# Side-chain replacements in an antibody Fv against the phage PhiH1 repressor protein

The target was the phage PhiH1 repressor protein: MKPADTYILEFMAQTQAKLKPASIALNVPYSPNWVGQRCRELAKRGLLEHDSENGAYTITENGISVAEREIDAGELEDDGDEE

The starting Fv, numbered sequentially along its heavy (H:) and light (L:) chains, was: VH: EVQLQESGPSLVKPSQTLSLTCSVTGDSVSSGSASWIRKFPGNKLEYMGYIFLSGSAIYHPSLKSRISITRDTSKNQHYLQLSSVTTEDTATYYCANSFLRYWGEGTLVTVSA VL: DIVLTQSPATLSVTPGDSVSLSCRASQSISNKLHWYQQKSHESPRLLIKYASTSMSGIPSRFSGSGSGTDFTLSINSVETEDFGMYFCQQSAAQIYTFGGGTKLEIK

Computed backbone of the complex, before any changes:
């Protein structure tokens, strides 16, 4: 997990929209290029789903679970089987 | 353990701006985001809005012209401002975390002449 | 807005009874329905997330079920500490909404 991933997953979890990396980057403090790289990595991990026809992403149930753990954790648990 | 606490005036006059502070304590990596919820007399709950880690906010459409949610990450505080209040804004106001697992104690705000 | 309709509005029971509380959504929300308990002078407490996932520390007598538009919170063998308000909440839309609540009270 890179710092940008938390911002991306929060935004995607709270909006639950289908968005291109450029649109996501308007709403997080990272460049469009870096957001694009992180979206591809998050999709490989099953946290986002890629719509290759439109170049857009949506959040998965696993992505929402990771966002909850990263954002709402009062305790940082090493339940580490999901990355 | 995340703990949230609302503070601010309990009595506000009509047409004034209601201003509340949410103070977040405990070990939270992501204390930069928060939700605001209010509970009206009669047990009706309304989700008012949300501030993202980025500092952007989204608001309930019925409140969008009168509401502002902001924060100061250096103080671990979130702020609610609701302008042009009427008696219909009398409610208990809560702050909560992103996915509503942790709630503050709530603060009753009465709007009265 | 996604409207959540809870029924019944009030449920009067004797401790030991088993009960079901209903929440109906105005449109499909998949499993994005959450249940809260609120006792007098307390903040809401999250009981069940995503229709059926119990939060840590919630007694096993609480369970949730449903998907789409019809959701149920079940309490097997109600205890005296269970009396209070119960709310459902949806997270399928950007702006969350709550049901009107069910008051669980002692007979």
């Amino acid at each position: 997990m890179k710092p940008a991933d938390t911002y991306i997953l929060e935004f995607m979890a709270q909006t639950q929209a289908k968005l291109k990396p450029a649109s996501i980057a308007l709403n997080v403090p990272y460049s469009p290029n870096w957001v694009g790289q992180r979206c591809r990595e998050l999709a490989k991990r099953g946290l986002l789903e890629h719509d290759s026809e439109n170049g857009a992403y949506t959040i998965t149930e696993n992505g929402i679970s990771v966002a909850e753990r990263e954002i709402d954790a009062g305790e940082l648990e090493d339940d580490g089987d999901e990355e | 353990e995340v703990q949230l606490q609302e503070s601010g005036p309990s009595l506000v006059k009509p047409s004034q701006t209601l201003s509340l502070t949410c103070s977040v304590t405990g070990d939270s990596v992501s204390s930069g985001s928060a939700s605001w919820i209010r509970k009206f007399p009669g047990n009706k709950l309304e989700y008012m809005g949300y501030i993202f880690l980025s500092g952007s906010a989204i608001y309930h459409p019925s409140l969008k012209s009168r509401i502002s949610i902001t924060r100061d990450t250096s103080k671990n505080q979130h702020y609610l401002q609701l302008s042009s209040v009427t008696t219909e804004d009398t409610a208990t106001y809560y702050c909560a975390n992103s996915f509503l697992r942790y709630w503050g104690e709530g603060t009753l705000v009465t709007v009265s002449a | 807005d996604i409207v959540l309709t809870q029924s019944p509005a009030t449920l009067s029971v004797t401790p030991g009874d088993s009960v079901s509380l209903s929440c109906r959504a105005s449109q499909s929300i998949s499993n994005k329905l959450h249940w809260y308990q609120q006792k007098s002078h307390e903040s809401p407490r999250l009981l069940i997330k995503y229709a059926s996932t119990s939060m840590s520390g919630i007694p096993s007598r609480f369970s949730g079920s449903g998907s789409g538009t019809d959701f149920t919170l079940s309490i097997n063998s109600v205890e005296t500490e269970d009396f209070g308000m119960y709310f459902c909440q949806q997270s399928a839309a950007q702006i969350y909404t709550f049901g009107g609540g069910t008051k669980l009270e002692i007979k």

All structures and effects described here came from computational prediction rather than measurement.

## L:Ala51→Lys

For the L:Ala51→Lys candidate, the interface was predicted to bind no differently, and the starting design remained the baseline. Neither side chain at this CDR-L2 position made steady contact with the target, so the added charge probably had no partner. Elsewhere, H:Ser98 gained a hydrogen bond to target Asp72, without evident benefit.

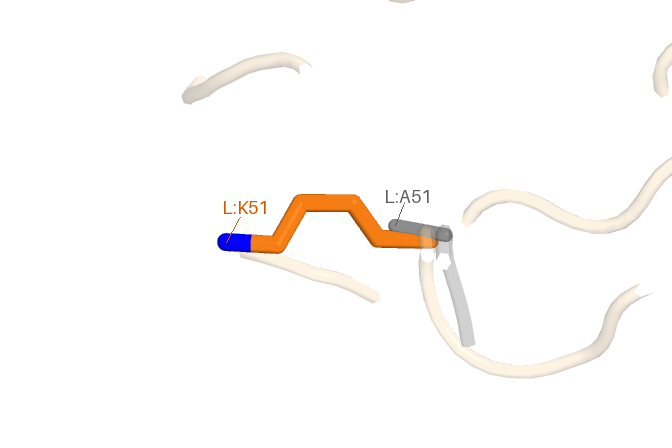
L:Ala51→Lys is shown with the old side chain in gray and the new one in orange; target residues, blue in these close-ups, are too distant to appear here. Throughout, dashed lines are the polar contacts of just the one model drawn; the description keeps to bonds found in a majority of the models.

## H:Phe52→Leu/H:Leu53→Glu

H:Phe52→Leu/H:Leu53→Glu was predicted to destabilize the complex severely. In the baseline, these CDR-H2 residues covered a target helix: H:Phe52 lay against Glu10, Phe11 and Gln14, while H:Leu53 lay against Tyr7 and Glu10 and hydrogen-bonded to Glu10 through its backbone. The candidate could not be placed reliably on the target. Losing the ring and putting an acid beside target Glu10 were both plausible causes.

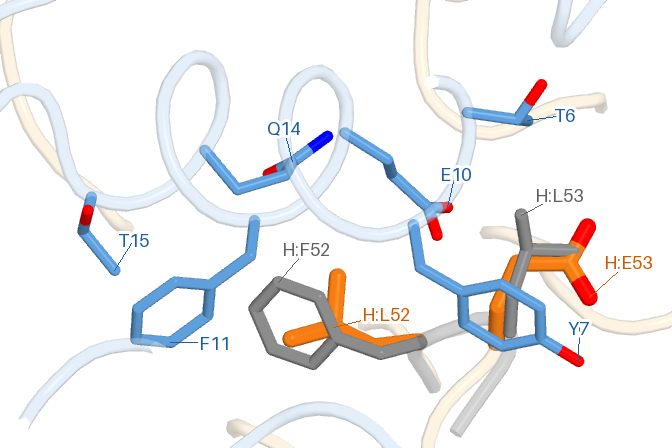
H:Phe52→Leu/H:Leu53→Glu is shown with target Tyr7, Glu10, Phe11 and Gln14.

## H:Ser98→Asn/L:Met55→Leu

In the model, H:Ser98→Asn/L:Met55→Leu appeared to compromise binding. The backbone of H:Ser98, in CDR-H3, had hydrogen-bonded to target Gln14 and Asp72, whereas asparagine only grazed Gln14. H:Asn97 also lost its packing on Asp72, and H:Phe99 its backbone bond to that residue. Neither side chain at L:55 had steady target contact, which suggested, without proving it, that the larger asparagine had unsettled the loop.

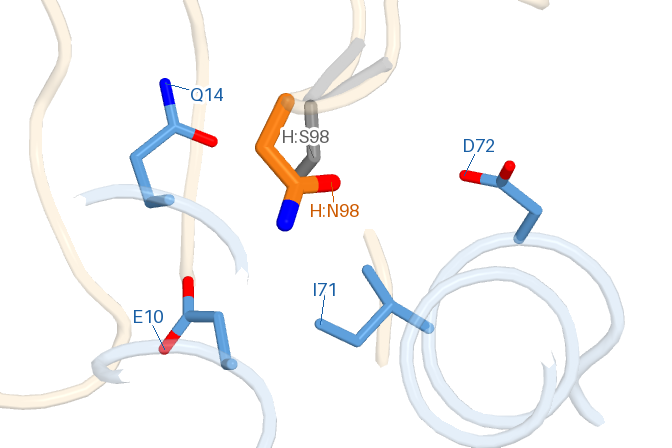
H:Ser98→Asn is shown with target Glu10, Gln14, Ile71 and Asp72.

## H:Ser33→Asn

With H:Ser33→Asn in place, predicted binding fell. Both side chains at this CDR-H1 position hydrogen-bonded to target Glu10, but in the candidate H:Tyr50 no longer packed against that glutamate. The bulkier amide may have preserved its own bond at the expense of a neighbor's fit.

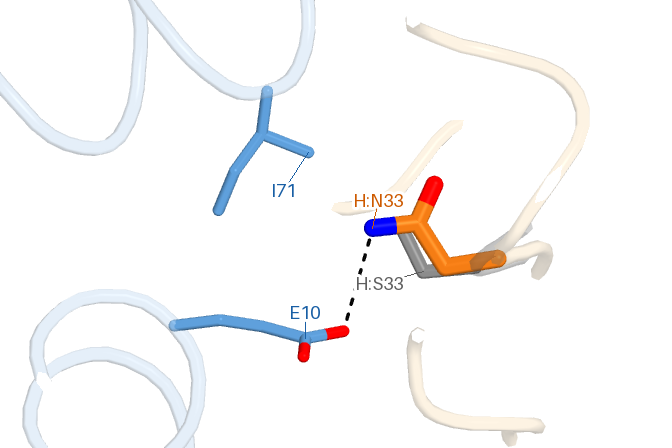
H:Ser33→Asn is shown with target Glu10 and Ile71.

## H:Leu100→Val/L:Lys49→Ile

The H:Leu100→Val/L:Lys49→Ile candidate was expected to bind far worse. The framework residue L:Lys49 had formed a salt bridge with target Glu68, which isoleucine could not reproduce, and no trustworthy pose emerged. H:Leu100 had no steady target contact, but a β-branched valine there might have reshaped CDR-H3, so the loss could not be assigned to the salt bridge alone.

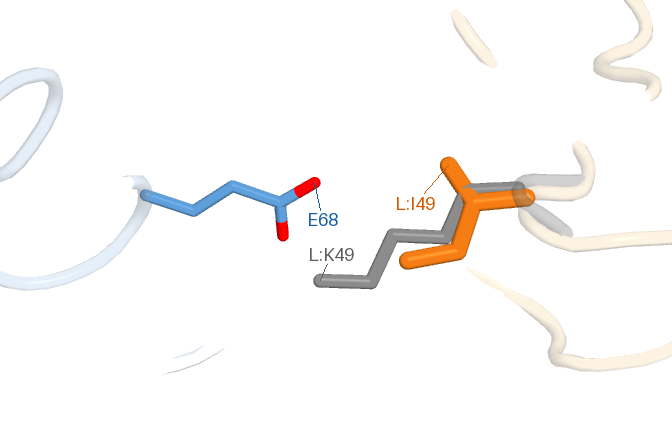
L:Lys49→Ile is shown with target Glu68, the candidate laid onto the baseline's pose.

## H:Leu53→Ala

The computed effect of H:Leu53→Ala was a large destabilization of the complex. Leucine had packed against target Tyr7 and Glu10; with alanine, the binding arrangement became uncertain. Because alanine retained the backbone that had bonded to Glu10, this single replacement pointed to the hydrophobic side chain as the important feature.

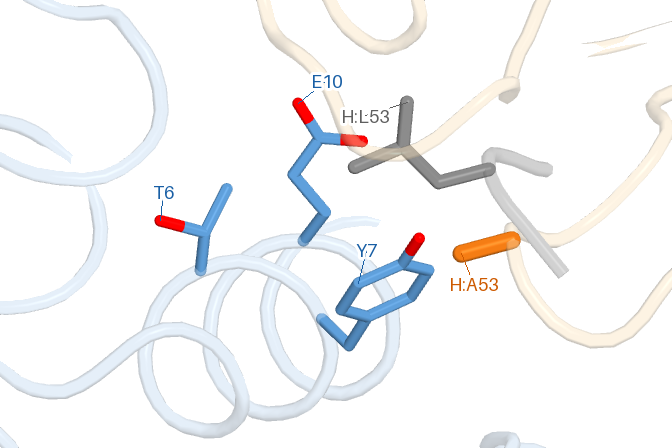
H:Leu53→Ala is shown with target Thr6, Tyr7 and Glu10.

## H:Phe52→Lys/L:Tyr96→Thr

By prediction, H:Phe52→Lys/L:Tyr96→Thr appeared to weaken binding greatly. Both aromatic residues had met target Gln14, H:Phe52 by packing and L:Tyr96, from CDR-L3, by a hydrogen bond. The model found no dependable pose without them. A flexible lysine was probably a poor cover for target Phe11, and threonine may have been too short to reach Gln14.

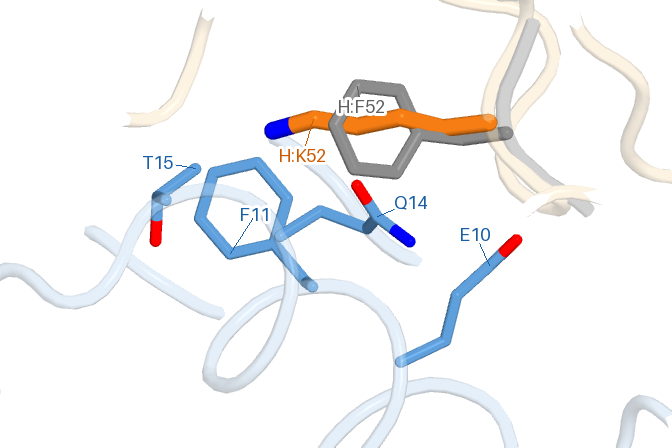
H:Phe52→Lys is shown with target Glu10, Phe11, Gln14 and Thr15, the candidate laid onto the baseline's pose.

## L:Lys32→Arg/L:Ala93→Pro

With L:Lys32→Arg/L:Ala93→Pro in place, modelled binding rose, and this candidate became the baseline. In CDR-L1, lysine had both packed against and hydrogen-bonded to Gln16, in a target loop; arginine kept only the hydrogen bond. Neither residue at L:93 touched the target steadily. The contacts did not explain the gain, although arginine's guanidinium might have offered better bonding geometry, or proline might have stiffened CDR-L3.

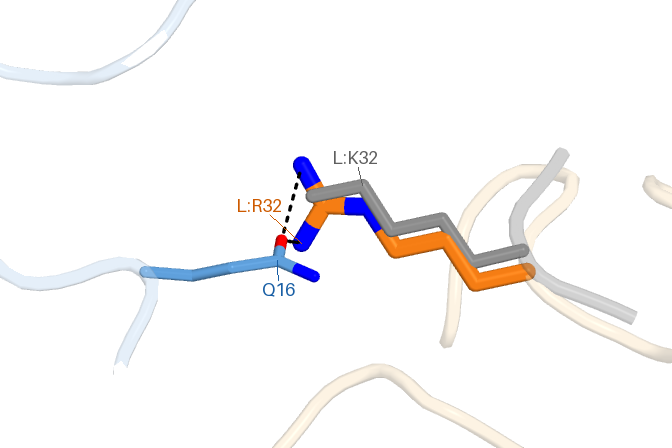
L:Lys32→Arg is shown with target Gln16.

## H:Phe99→Tyr/L:Arg32→Asn

For H:Phe99→Tyr/L:Arg32→Asn, the interface was predicted to bind much more weakly. H:Phe99 had nestled among target Ala13, Ala67, Glu68 and Asp72, with a backbone bond to Asp72, while L:Arg32 had bonded to Gln16. The candidate had no well-defined position on the target. The added hydroxyl may have fitted poorly into the phenylalanine's site, the asparagine may have fallen short of Gln16, or both.

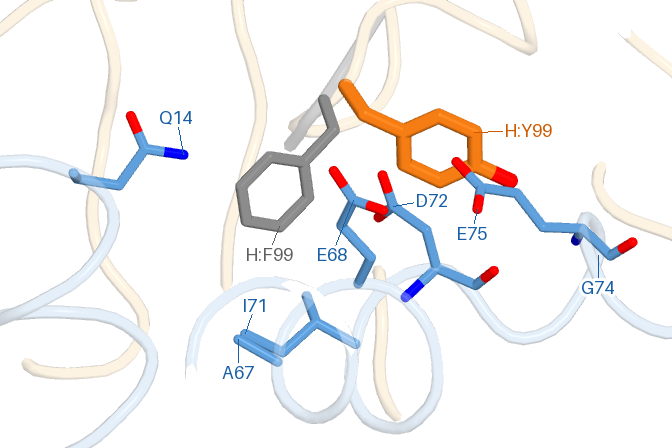
H:Phe99→Tyr is shown with target Ala67, Glu68, Ile71 and Asp72, the candidate laid onto the baseline's pose.

## H:Phe52→Trp/H:Ser54→Arg

H:Phe52→Trp/H:Ser54→Arg sharply destabilized the predicted complex. H:Phe52 had rested on target Glu10, Phe11 and Gln14, and H:Ser54 had hydrogen-bonded to the backbone of target Asn27. With both enlarged, the model could not settle on a pose. Crowding at CDR-H2 was a reasonable inference, though either replacement could have been responsible.

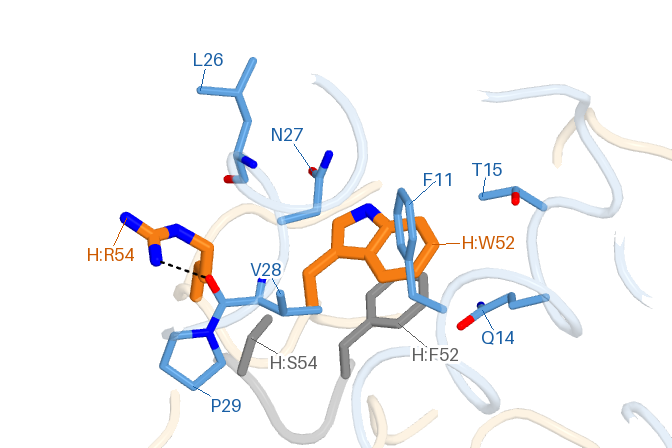
H:Phe52→Trp/H:Ser54→Arg is shown with target Phe11, Gln14, Asn27 and Pro29.

## H:Tyr50→Asn

In the calculations, H:Tyr50→Asn appeared to compromise binding badly. This CDR-H2 tyrosine had hydrogen-bonded to target Glu10 and packed against both Glu10 and Gln14. No credible pose remained with asparagine. Although an amide can donate hydrogen bonds, it probably lacked both the reach and the broad surface of the phenol ring.

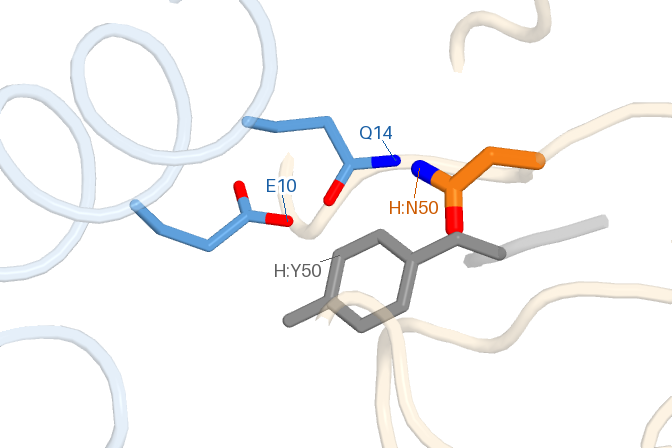
H:Tyr50→Asn is shown with target Glu10 and Gln14.

## L:Tyr96→Trp

With L:Tyr96→Trp in place, predicted binding increased, and the replacement was carried forward. Tyrosine had hydrogen-bonded to target Gln14, whereas tryptophan packed against it. The broader indole apparently gave more by covering the glutamine than the tyrosine had given by bonding to it.

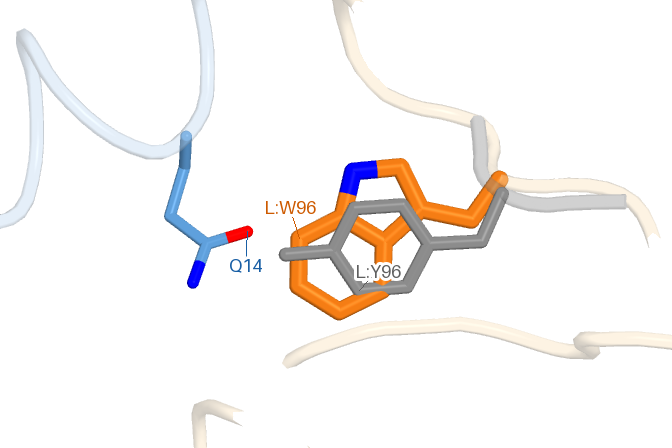
L:Tyr96→Trp is shown with target Gln14.

## H:Ser31→Ala/L:Tyr50→Leu

The H:Ser31→Ala/L:Tyr50→Leu candidate was computed to bind about as well as the baseline and was not adopted. L:Tyr50, in CDR-L2, had hydrogen-bonded to target Glu68, while leucine made no steady contact. Neither residue at H:31 engaged the target. The tyrosine's bond therefore seemed dispensable, perhaps because L:Lys49 was still available to pair with Glu68.

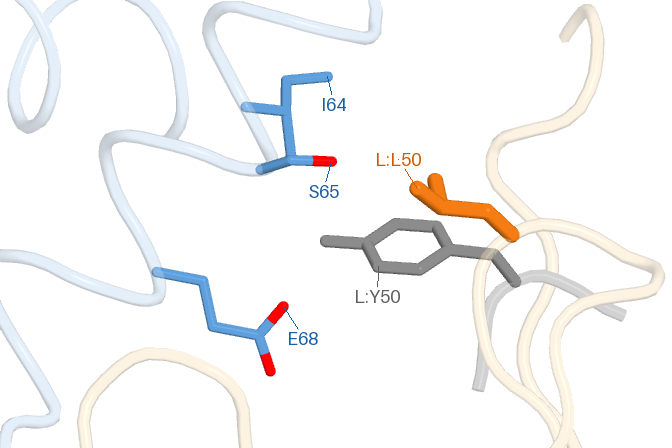
L:Tyr50→Leu is shown with target Ile64, Ser65 and Glu68.

## H:Ser54→Asn

The predicted outcome of H:Ser54→Asn was a less stable complex. In the current baseline, the serine packed against target Tyr7. Asparagine gave up that contact and hydrogen-bonded to the backbone of target Asn27. The new bond apparently did not compensate for moving to a larger polar side chain and losing the fit against the ring.

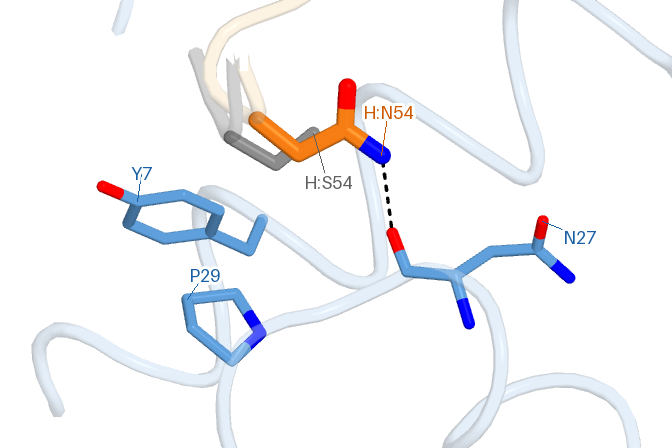
H:Ser54→Asn is shown with target Tyr7, Asn27 and Pro29.

## H:Ser31→Lys/H:Ser54→Ala

In the model, H:Ser31→Lys/H:Ser54→Ala appeared to boost binding, and both replacements entered the baseline. Alanine preserved the packing on target Tyr7, and H:Leu53 gained contact with target Ile71, although L:Arg32 lost packing it had by then acquired on Gln16. H:Lys31, like the serine before it, had no steady target contact. A small nonpolar residue may have seated CDR-H2 better, or the lysine may have been drawn to the acidic target from a distance; the pair did not separate these effects.

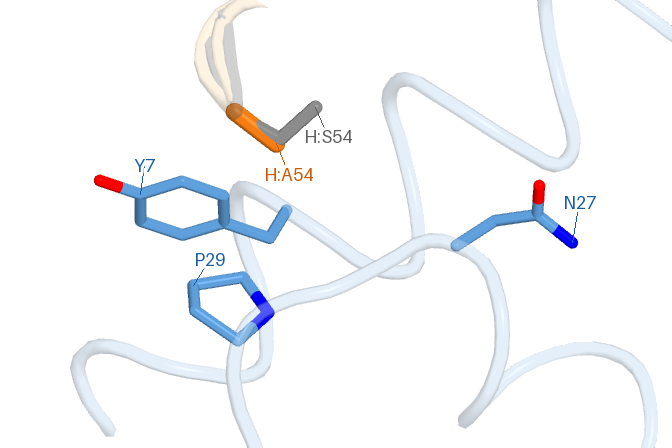
H:Ser54→Ala is shown with target Tyr7, Asn27 and Pro29.

## L:Thr53→Pro/L:Met55→Leu

With L:Thr53→Pro/L:Met55→Leu in place, expected binding rose, making this the new baseline. Neither CDR-L2 position contacted the target steadily, before or after. Elsewhere, L:Arg32 and L:Pro93 gained packing on target Gln16, while L:Tyr50 lost a contact with target Ile64. The benefit was presumably indirect, perhaps a change in loop shape that shifted the light chain. L:Met55→Leu had also been in the weaker candidate containing H:Ser98→Asn, and its own effect remained unknown.

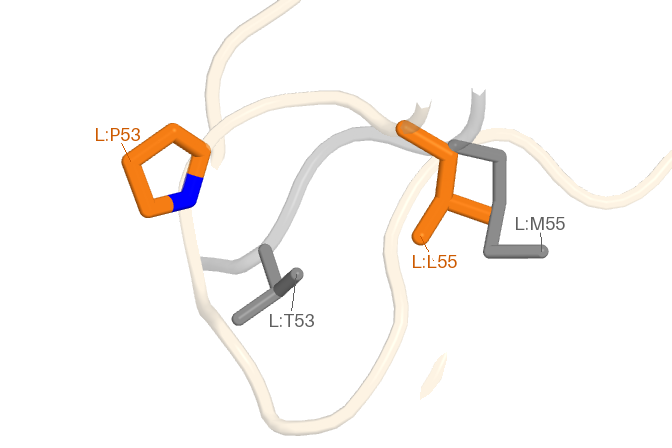
L:Thr53→Pro/L:Met55→Leu is shown with the previous binder laid onto the new pose and no target residue near enough to draw.

## H:Phe99→Asn

For H:Phe99→Asn, the modelled interface bound worse. Phenylalanine had packed against target Ala13, Ala67, Glu68, Ile71 and Asp72, with a backbone bond to Asp72; asparagine merely brushed Glu68 and Asp72. H:Leu53 also lost contact with Ile71, H:Asn97 its packing on Asp72, and H:Ser98 its backbone bond to Asp72. The ring thus seemed both to fill a partly nonpolar site and to hold neighboring contacts in position.

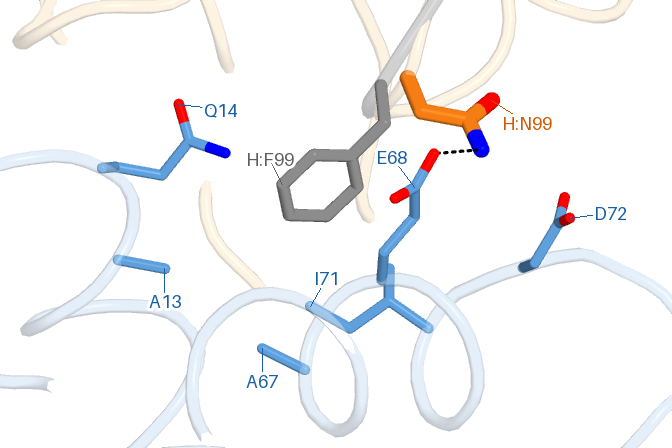
H:Phe99→Asn is shown with target Ala13, Ala67, Glu68, Ile71 and Asp72.

## H:Tyr50→Phe/H:Phe99→Arg

H:Tyr50→Phe/H:Phe99→Arg was predicted to destabilize the complex greatly. The first replacement removed the hydroxyl that had bonded to target Glu10, and the second put a charge where a ring had lain against target Ala13, Ala67 and Ile71. The resulting pose was too uncertain to interpret. Nearby Glu68 and Asp72 might have attracted arginine, but any such attraction was evidently insufficient to offset the combined losses.

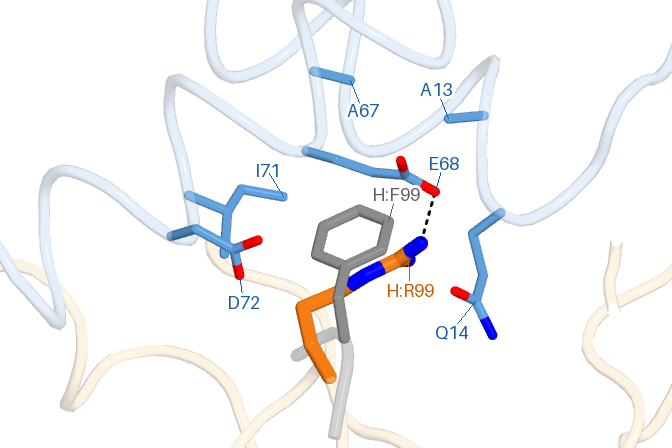
H:Phe99→Arg is shown with target Ala13, Ala67, Glu68, Ile71 and Asp72.

## The final design

The best design carried H:Ser31→Lys/H:Ser54→Ala and L:Lys32→Arg/L:Thr53→Pro/L:Met55→Leu/L:Ala93→Pro/L:Tyr96→Trp. It was predicted to bind far better than the starting Fv, with a confidently modelled interface.

Its sequence was: VH: EVQLQESGPSLVKPSQTLSLTCSVTGDSVSKGSASWIRKFPGNKLEYMGYIFLAGSAIYHPSLKSRISITRDTSKNQHYLQLSSVTTEDTATYYCANSFLRYWGEGTLVTVSA VL: DIVLTQSPATLSVTPGDSVSLSCRASQSISNRLHWYQQKSHESPRLLIKYASPSLSGIPSRFSGSGSGTDFTLSINSVETEDFGMYFCQQSAPQIWTFGGGTKLEIK

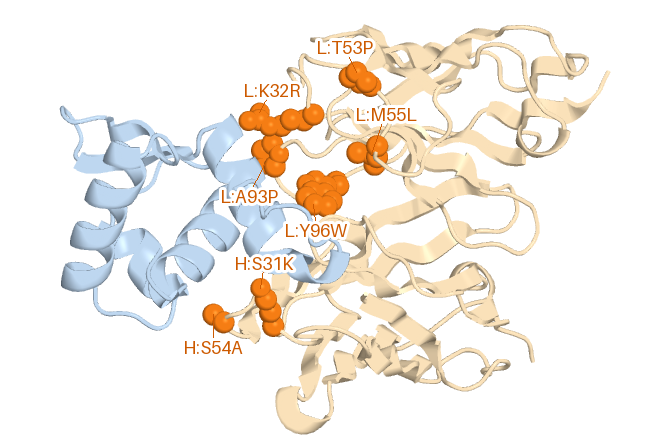
The whole final complex is shown with the target in pale blue, the binder in pale orange and the side chains that differ from the start as orange spheres.

## What the predictions favored against this target

The predictions favored keeping the heavy chain's aromatic and hydrophobic contacts. H:Tyr50, H:Phe52 and H:Leu53 covered the target helix bearing Tyr7, Glu10, Phe11 and Gln14, while H:Phe99 occupied the site formed by Ala13, Ala67, Glu68, Ile71 and Asp72. Every candidate that altered one of these binder residues fared worse. Single replacements supported a long phenolic side chain at H:50, a bulky aliphatic one at H:53 and a nonpolar ring at H:99; the evidence for phenylalanine at H:52 came only from pairs.

Around that core, small residues were favored: serine at H:33, serine at H:98 in the stretch of CDR-H3 that bonded to target Asp72, and alanine or serine at H:54 beside target Tyr7. Candidates with asparagine at any of these positions were predicted to bind worse, even when it made a hydrogen bond.

On the light chain, the predictions favored tryptophan at L:96 against target Gln14 and a long basic residue at L:32 beside Gln16, although arginine's advantage over lysine was never isolated. The L:Lys49 salt bridge to target Glu68 looked worth preserving, on paired evidence, while the L:Tyr50 bond seemed optional. H:Lys31, L:Pro53, L:Leu55 and L:Pro93 accompanied gains but could not be credited individually. Overall, the predictions favored close packing over additional hydrogen bonds, and argued against shrinking or charging the hydrophobic core or crowding the small residues beside it.